Client: The target is a WD40 repeat domain-containing protein from Phaeodactylibacter sp. Its site mixes greasy side chains, which favor burial, with polar backbone groups, which need hydrogen-bond partners once water is displaced. How can a 94-residue minibinder satisfy both?

Target: MPAYLLGGIEGNVVLVGADNKRTLLGQHQDIVVHVSFFKKDQFAISSSMDAVHKIWDLRTHQLAATIYLFSEDEGYVITTPDGRFDGNANGFEYILLHR

Starting binder: KIIVLPQYENYEEFIASNFFDFSNDDDITKEELIKKLFILQKLVKIYIYELEKKLKKYINKDDEEEEIYIDLTPQEAAIATKYLEKKGIKVIIN

Predicted structure:
Amino acid sequence: MPAYLLGGIEGNVVLVGADNKRTLLGQHQDIVVHVSFFKKDQFAISSSMDAVHKIWDLRTHQLAATIYLFSEDEGYVITTPDGRFDGNANGFEYILLHR
Amino acid sequence: KIIVLPQYENYEEFIASNFFDFSNDDDITKEELIKKLFILQKLVKIYIYELEKKLKKYINKDDEEEEIYIDLTPQEAAIATKYLEKKGIKVIIN
Repeated sequence: MPAYLLGGIEGNVVLVGADNKRTLLGQHQDIVVHVSFFKKDQFAISSSMDAVHKIWDLRTHQLAATIYLFSEDEGYVITTPDGRFDGNANGFEYILLHR
Repeated sequence: KIIVLPQYENYEEFIASNFFDFSNDDDITKEELIKKLFILQKLVKIYIYELEKKLKKYINKDDEEEEIYIDLTPQEAAIATKYLEKKGIKVIIN
């Protein structure tokens, strides 16, 4: 049986393995509205109603990245657990103004 | 006023969304991913707006009933519960 992903209204992100075992990958602070495997099933992405998206490494079951979207000007910021970040100008401006 | 919604399951009923499937897109770029995620967020906002419109018919009624039953799908009920409670409206799941 193929593995699959579950997204929960409490914000949980769950991997169900081919052996039907469930692994909690992590949580969002709002409802998870979309889940998908990513990059040949090496990663998963989960999307929440609060415009936060998370990428999970399925080999380690650890958070790989967080993507913040800002709808007003299509700004975005990507962070990693080790403190690195990326984004576009509008995303960086939003973060600097709300520091 | 109390809104009564149908039963739903916490996480399994929300998987029905099939906006995008990234598993076959080995070469998706960061820019393509971000663009798709913005589209996803717009679709979610529309879904919530339409759900709120459904709920307004019942929220704006005067206090003629202590309990108001709304016929929603399980996914709609799960989302509606969070939004009604956020607005201070008491919700019972039945």

Consultant: The starting design lays a long loop along target residues 33 to 40 and sets two helices against neighboring hydrophobic patches. Every structure and outcome here is computed, not measured. Each mutant is compared with the template, the best design so far.

Client: What does Q75->M do in helix 2?

Consultant: Predicted binding is improved. Glutamine has no lasting partner, whereas methionine rests against target V33, so a flexible, nonpolar chain probably suits this spot better. M75 joins the template.

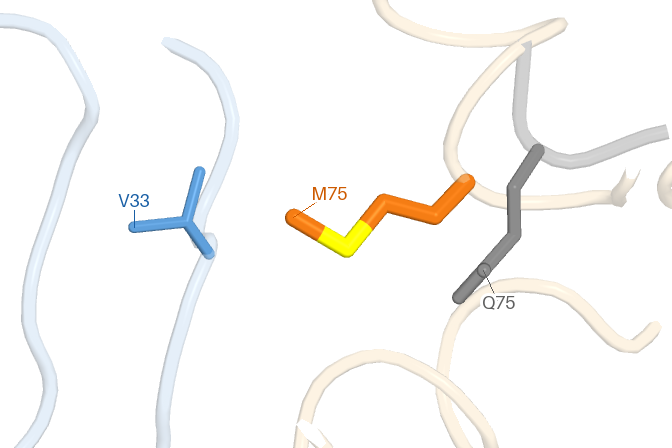
Q75->M beside target V33, with the old side chain gray, the new one orange and the target blue. Dashes in these pictures mark polar contacts in a single prediction; a bond that most other predictions lack is treated as absent in the text.

Client: And E12->Q/F19->Y/Q41->E, spanning the loop and helix 1?

Consultant: Predicted binding is essentially unchanged, so the template stays. Position 12 only grazes the target either way, and position 41 stays against target A51. Tyrosine gives up F19's contact with target H34 at no evident net cost.

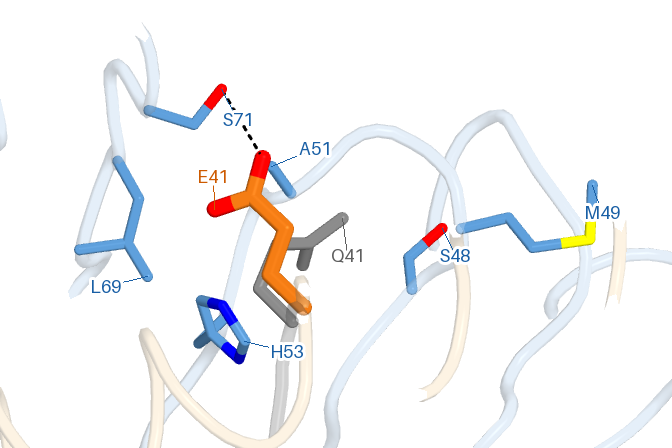
Q41->E among target A51, H53 and L69.

Client: What about E52->Y in helix 1?

Consultant: It underperforms in silico and is dropped. Neither side chain engages the target steadily, and contacts even appear elsewhere, so the interface doesn't explain the decline.

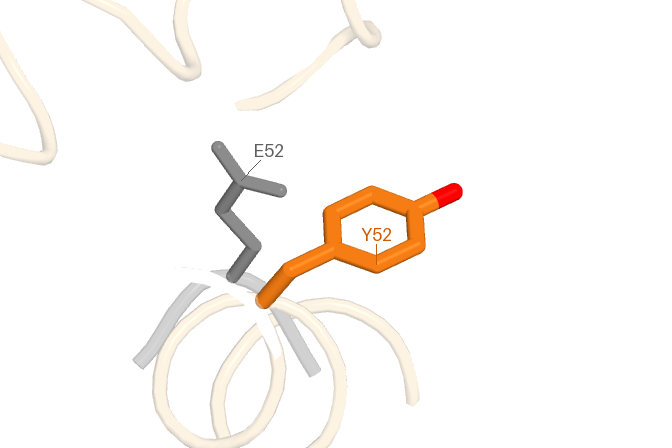
E52->Y, with no target residue near enough to draw.

Client: How does Q41->E fare alone?

Consultant: The modelled interaction holds level. Glutamate keeps the contact with target A51, adds packing against H53 and L69, and hydrogen-bonds to H53. The cost of burying a charge may offset those gains. The template keeps Q41.

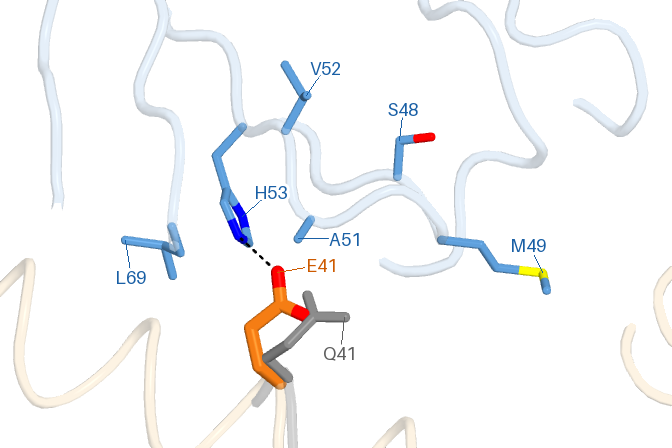
Q41->E with target A51, H53 and L69 nearby.

Client: Suppose helix 2 takes A78->L?

Consultant: The modelled interface deteriorates, and alanine stays. It already touches target I9, and leucine reaches I31 as well. Extra hydrophobic contact sounds useful, but the larger side chain may crowd this part of the helix.

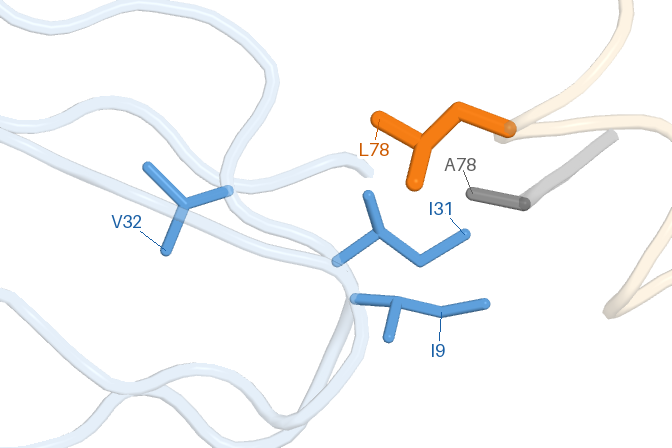
A78->L facing target I9, I31 and V32.

Client: What happens with I15->H in the loop?

Consultant: Predicted binding is about the same. Isoleucine lies against target H34, while histidine lies against target L6, apparently an even trade. It isn't carried forward.

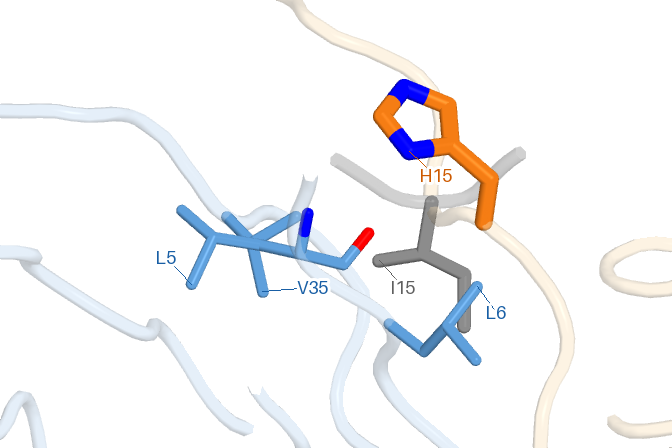
I15->H near target L5, L6 and V35, with the old binder overlaid on the new pose.

Client: How about F19->N/I28->Y/A78->L/K82->E?

Consultant: That mutant is predicted to destabilize the complex and is set aside. In helix 2, K82 forms a salt bridge with target D30; glutamate puts two negative charges together instead. Loop positions 19 and 28 lose their hold on target H34 and F38, and binder S23 loses its backbone bond to target F37. Repulsion is a plausible contributor, but A78->L is already unfavorable alone.

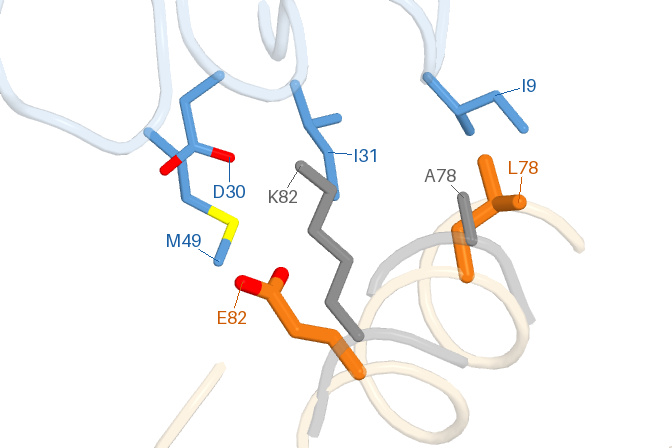
K82->E and A78->L near target I9, D30 and I31.

Client: And I15->T?

Consultant: It performs on a par with the template in silico, and isn't kept. Threonine leaves target H34 and merely brushes L5 and L6, suggesting that isoleucine's packing is dispensable.

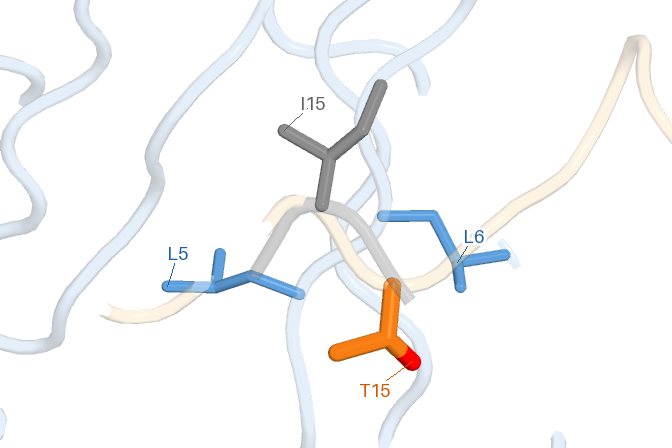
I15->T beside target L5 and L6, with the old binder overlaid on the new pose.

Client: What comes of I15->Q/L37->M/K45->G?

Consultant: Predicted binding hardly moves, and the template stands. Glutamine behaves much like threonine at 15. In helix 1, methionine retains leucine's contacts with target H53 and I67 but not I45, and glycine removes K45's hydrogen bond to target S71. That bond seems to matter little, perhaps because water serves both partners nearly as well.

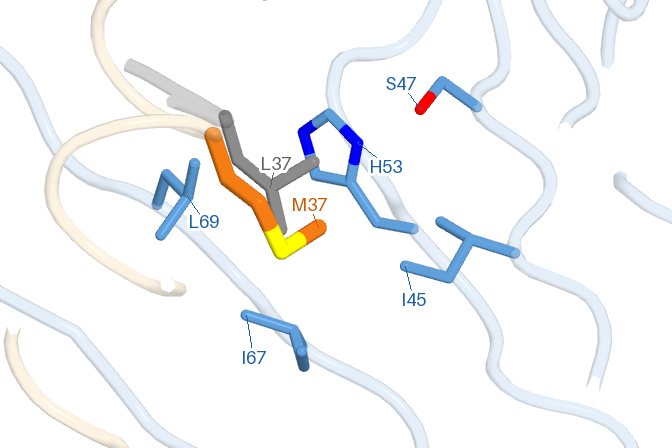
L37->M among target I45, H53 and I67.

Client: What about F14->Y/F38->R/Q41->E?

Consultant: The modelled interaction gets stronger, and all three enter the template. In the loop, F14 has no stable contact, but tyrosine lies over target G7 and G8, pairs backbone to backbone with G7, and hydrogen-bonds to the V32 backbone. Glycines, lacking side chains, leave room for a flat ring.

In helix 1, arginine keeps phenylalanine's packing against target L69 and E74 while adding hydrogen bonds to the backbone of F70, E74 and G75. Its long chain and donor-rich tip suit both jobs. Binder E41 bonds to target H53, but that replacement is neutral alone, so positions 14 and 38 are the likelier contributors.

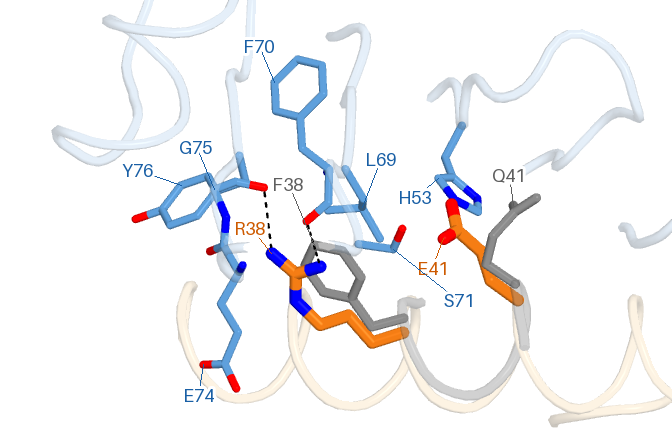
F38->R and Q41->E near target H53, L69, F70, E74 and G75.

Client: How does Y14->H/S23->A/L33->Q compare?

Consultant: Predicted binding is sharply reduced, so none is kept. Histidine loses all of tyrosine's contacts. Alanine at 23 loses serine's backbone pairing with target F37 and K40, perhaps through a change in loop shape, since alanine has the same backbone groups. In helix 1, glutamine gives up L33's packing against target F38. With several anchors gone together, the blame can't be divided.

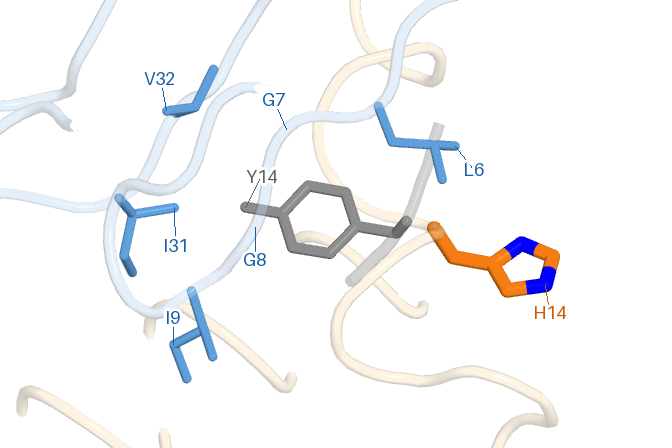
Y14->H beside target G7, G8 and V32.

Client: And E12->L/Y14->F/R38->F?

Consultant: This one underperforms by a wide margin in silico and is discarded. The binder shifts, and position 12 loses its backbone bond to target I9. Phenylalanine at 14, lacking only the hydroxyl, holds none of tyrosine's contacts. At 38 it still meets target L69 and E74 but cannot supply arginine's hydrogen bonds. Together, the losses suggest that greasy side chains can't substitute for bonds to the target backbone.

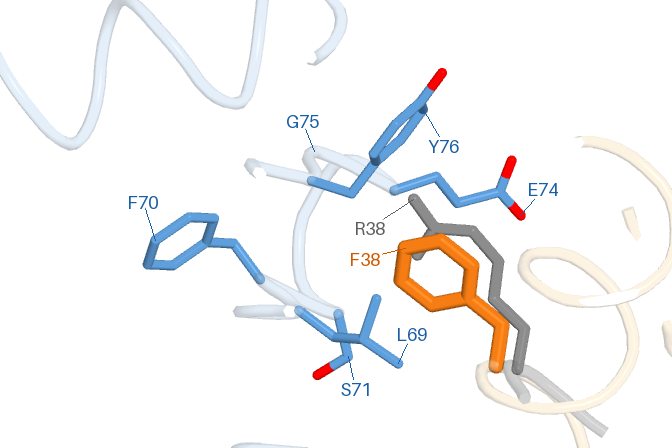
R38->F against target L69, S71 and E74.

Client: What does I15->D/F20->I/K30->L/N94->Q give?

Consultant: The modelled interface improves, making this the template. In helix 1, leucine gives up K30's salt bridge with target D86 but stays against Y76 and I78, which may prefer a nonpolar neighbor. I20 keeps the backbone hydrogen bond to target H34. D15 leaves target Y4 and only skims L5 and L6, while terminal residue 94 remains unengaged. Elsewhere, binder E13, Y14 and A16 gain hydrogen bonds to target N12, G8 and H34, respectively. No single replacement can claim the gain.

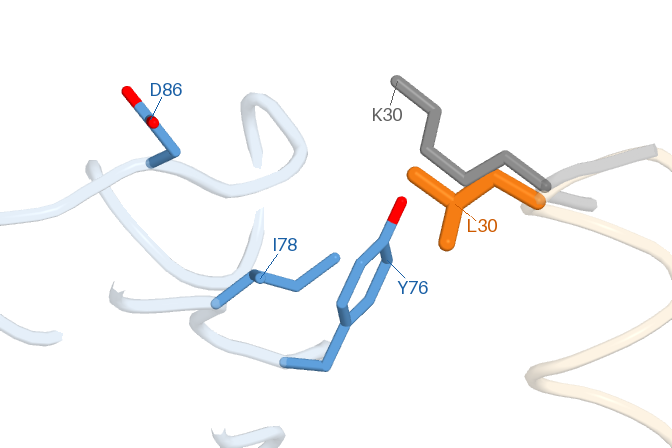
K30->L near target Y76, I78 and D86.

Client: How about E12->L/D25->Y/K54->Y?

Consultant: The modelled interaction gets weaker, and the template stays. Position 12 switches its backbone bond from target I9 to G7, and binder Y14 loses its own to G7. Binder E13 also loses its hydrogen bond to target N12 and its salt bridge with R22. Position 25 remains marginal and 54, in helix 1, unengaged, so a rearranged loop is the likeliest cause.

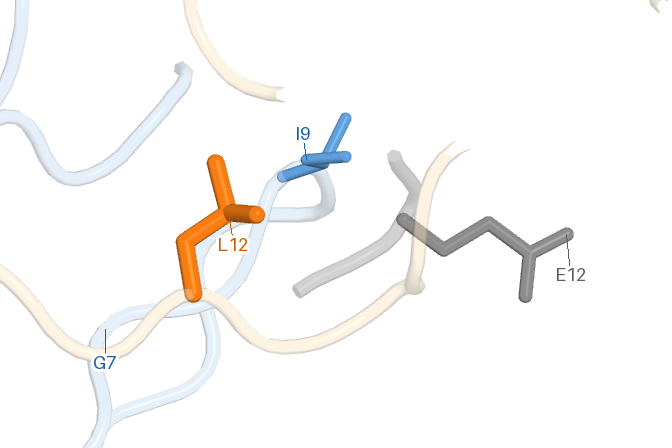
E12->L by target G7 and I9, with the old binder overlaid on the new pose.

Client: And D25->Y by itself?

Consultant: Predicted binding is effectively unchanged, and aspartate stays. Either residue only grazes target F38 and K39. That points to the other replacements in the previous mutant, with the contacts implicating E12->L.

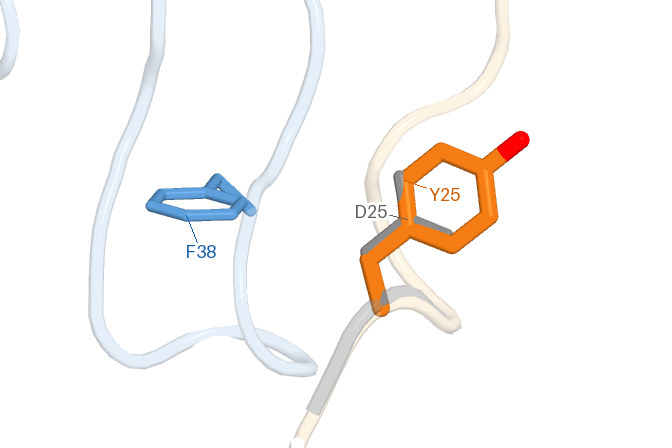
D25->Y near target F38.

Client: What happens with F19->H/F22->Y/R38->M/V44->W?

Consultant: The modelled interface deteriorates severely, and the mutant is dropped. Methionine still touches target L69 but loses arginine's bonds to the F70 and G75 backbone, and H19 scarcely reaches target H34. Y22 keeps phenylalanine's contacts with target S36, F38 and I45, and W44 keeps valine's with target V33. A buried hydroxyl or a bulky indole could still carry a cost, though neither is examined alone.

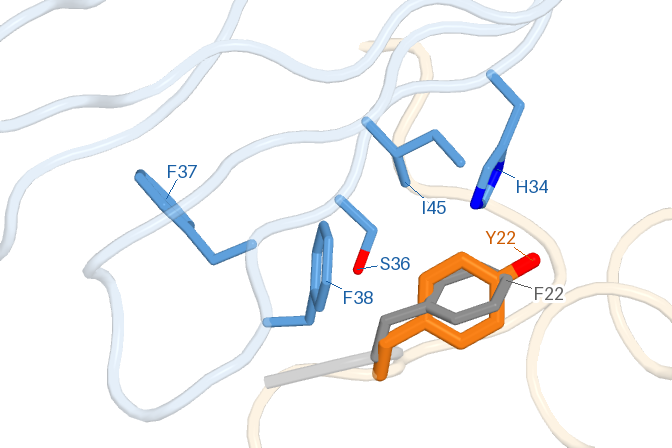
F22->Y among target S36, F38 and I45.

Client: Which design comes out best overall?

Consultant: The one carrying F14->Y/I15->D/F20->I/K30->L/F38->R/Q41->E/Q75->M/N94->Q. It far outperforms the starting design in silico, and its interface is predicted with confidence.

Its sequence: KIIVLPQYENYEEYDASNFIDFSNDDDITLEELIKKLRILEKLVKIYIYELEKKLKKYINKDDEEEEIYIDLTPMEAAIATKYLEKKGIKVIIQ

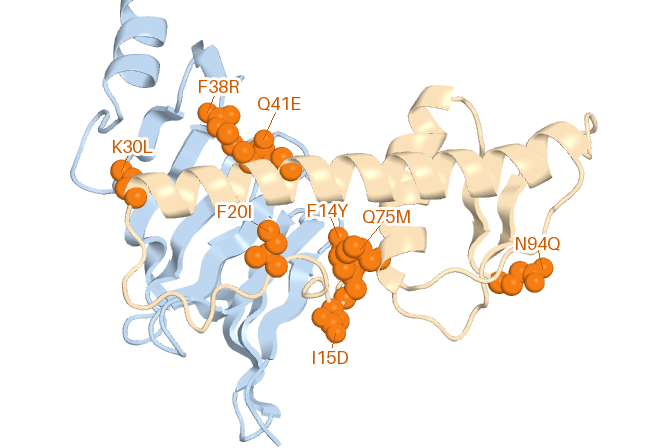
The whole final complex, with the target pale blue, the binder pale orange and side chains that differ from the start as orange spheres.

Client: So what does this target want from a binder?

Consultant: The predictions favor hydrogen bonds to its backbone, surrounded by well-fitted hydrophobic packing. That means tyrosine at 14 over target G7 and G8, arginine at 38 reaching the backbone of target F70 and G75, and a loop whose own backbone bonds through positions 12, 16, 20, 22 and 23. Nonpolar side chains complete the interface: M75 on target V33, F22 on target F38 and I45, and L30 on target Y76 and I78. A small alanine suits 78, and binder K82 and E13 complement target D30 and R22.

Positions 15 and 25 tolerate the replacements tried, and 41 accepts glutamine or glutamate. The predictions disfavor leucine at 78, tyrosine at 52, and combinations that put leucine at 12, place an acid beside target D30, or strip the hydrogen bonds from 14 and 38. The support for M75 and A78 comes from single replacements; the other interface preferences are inferred from contacts and grouped changes.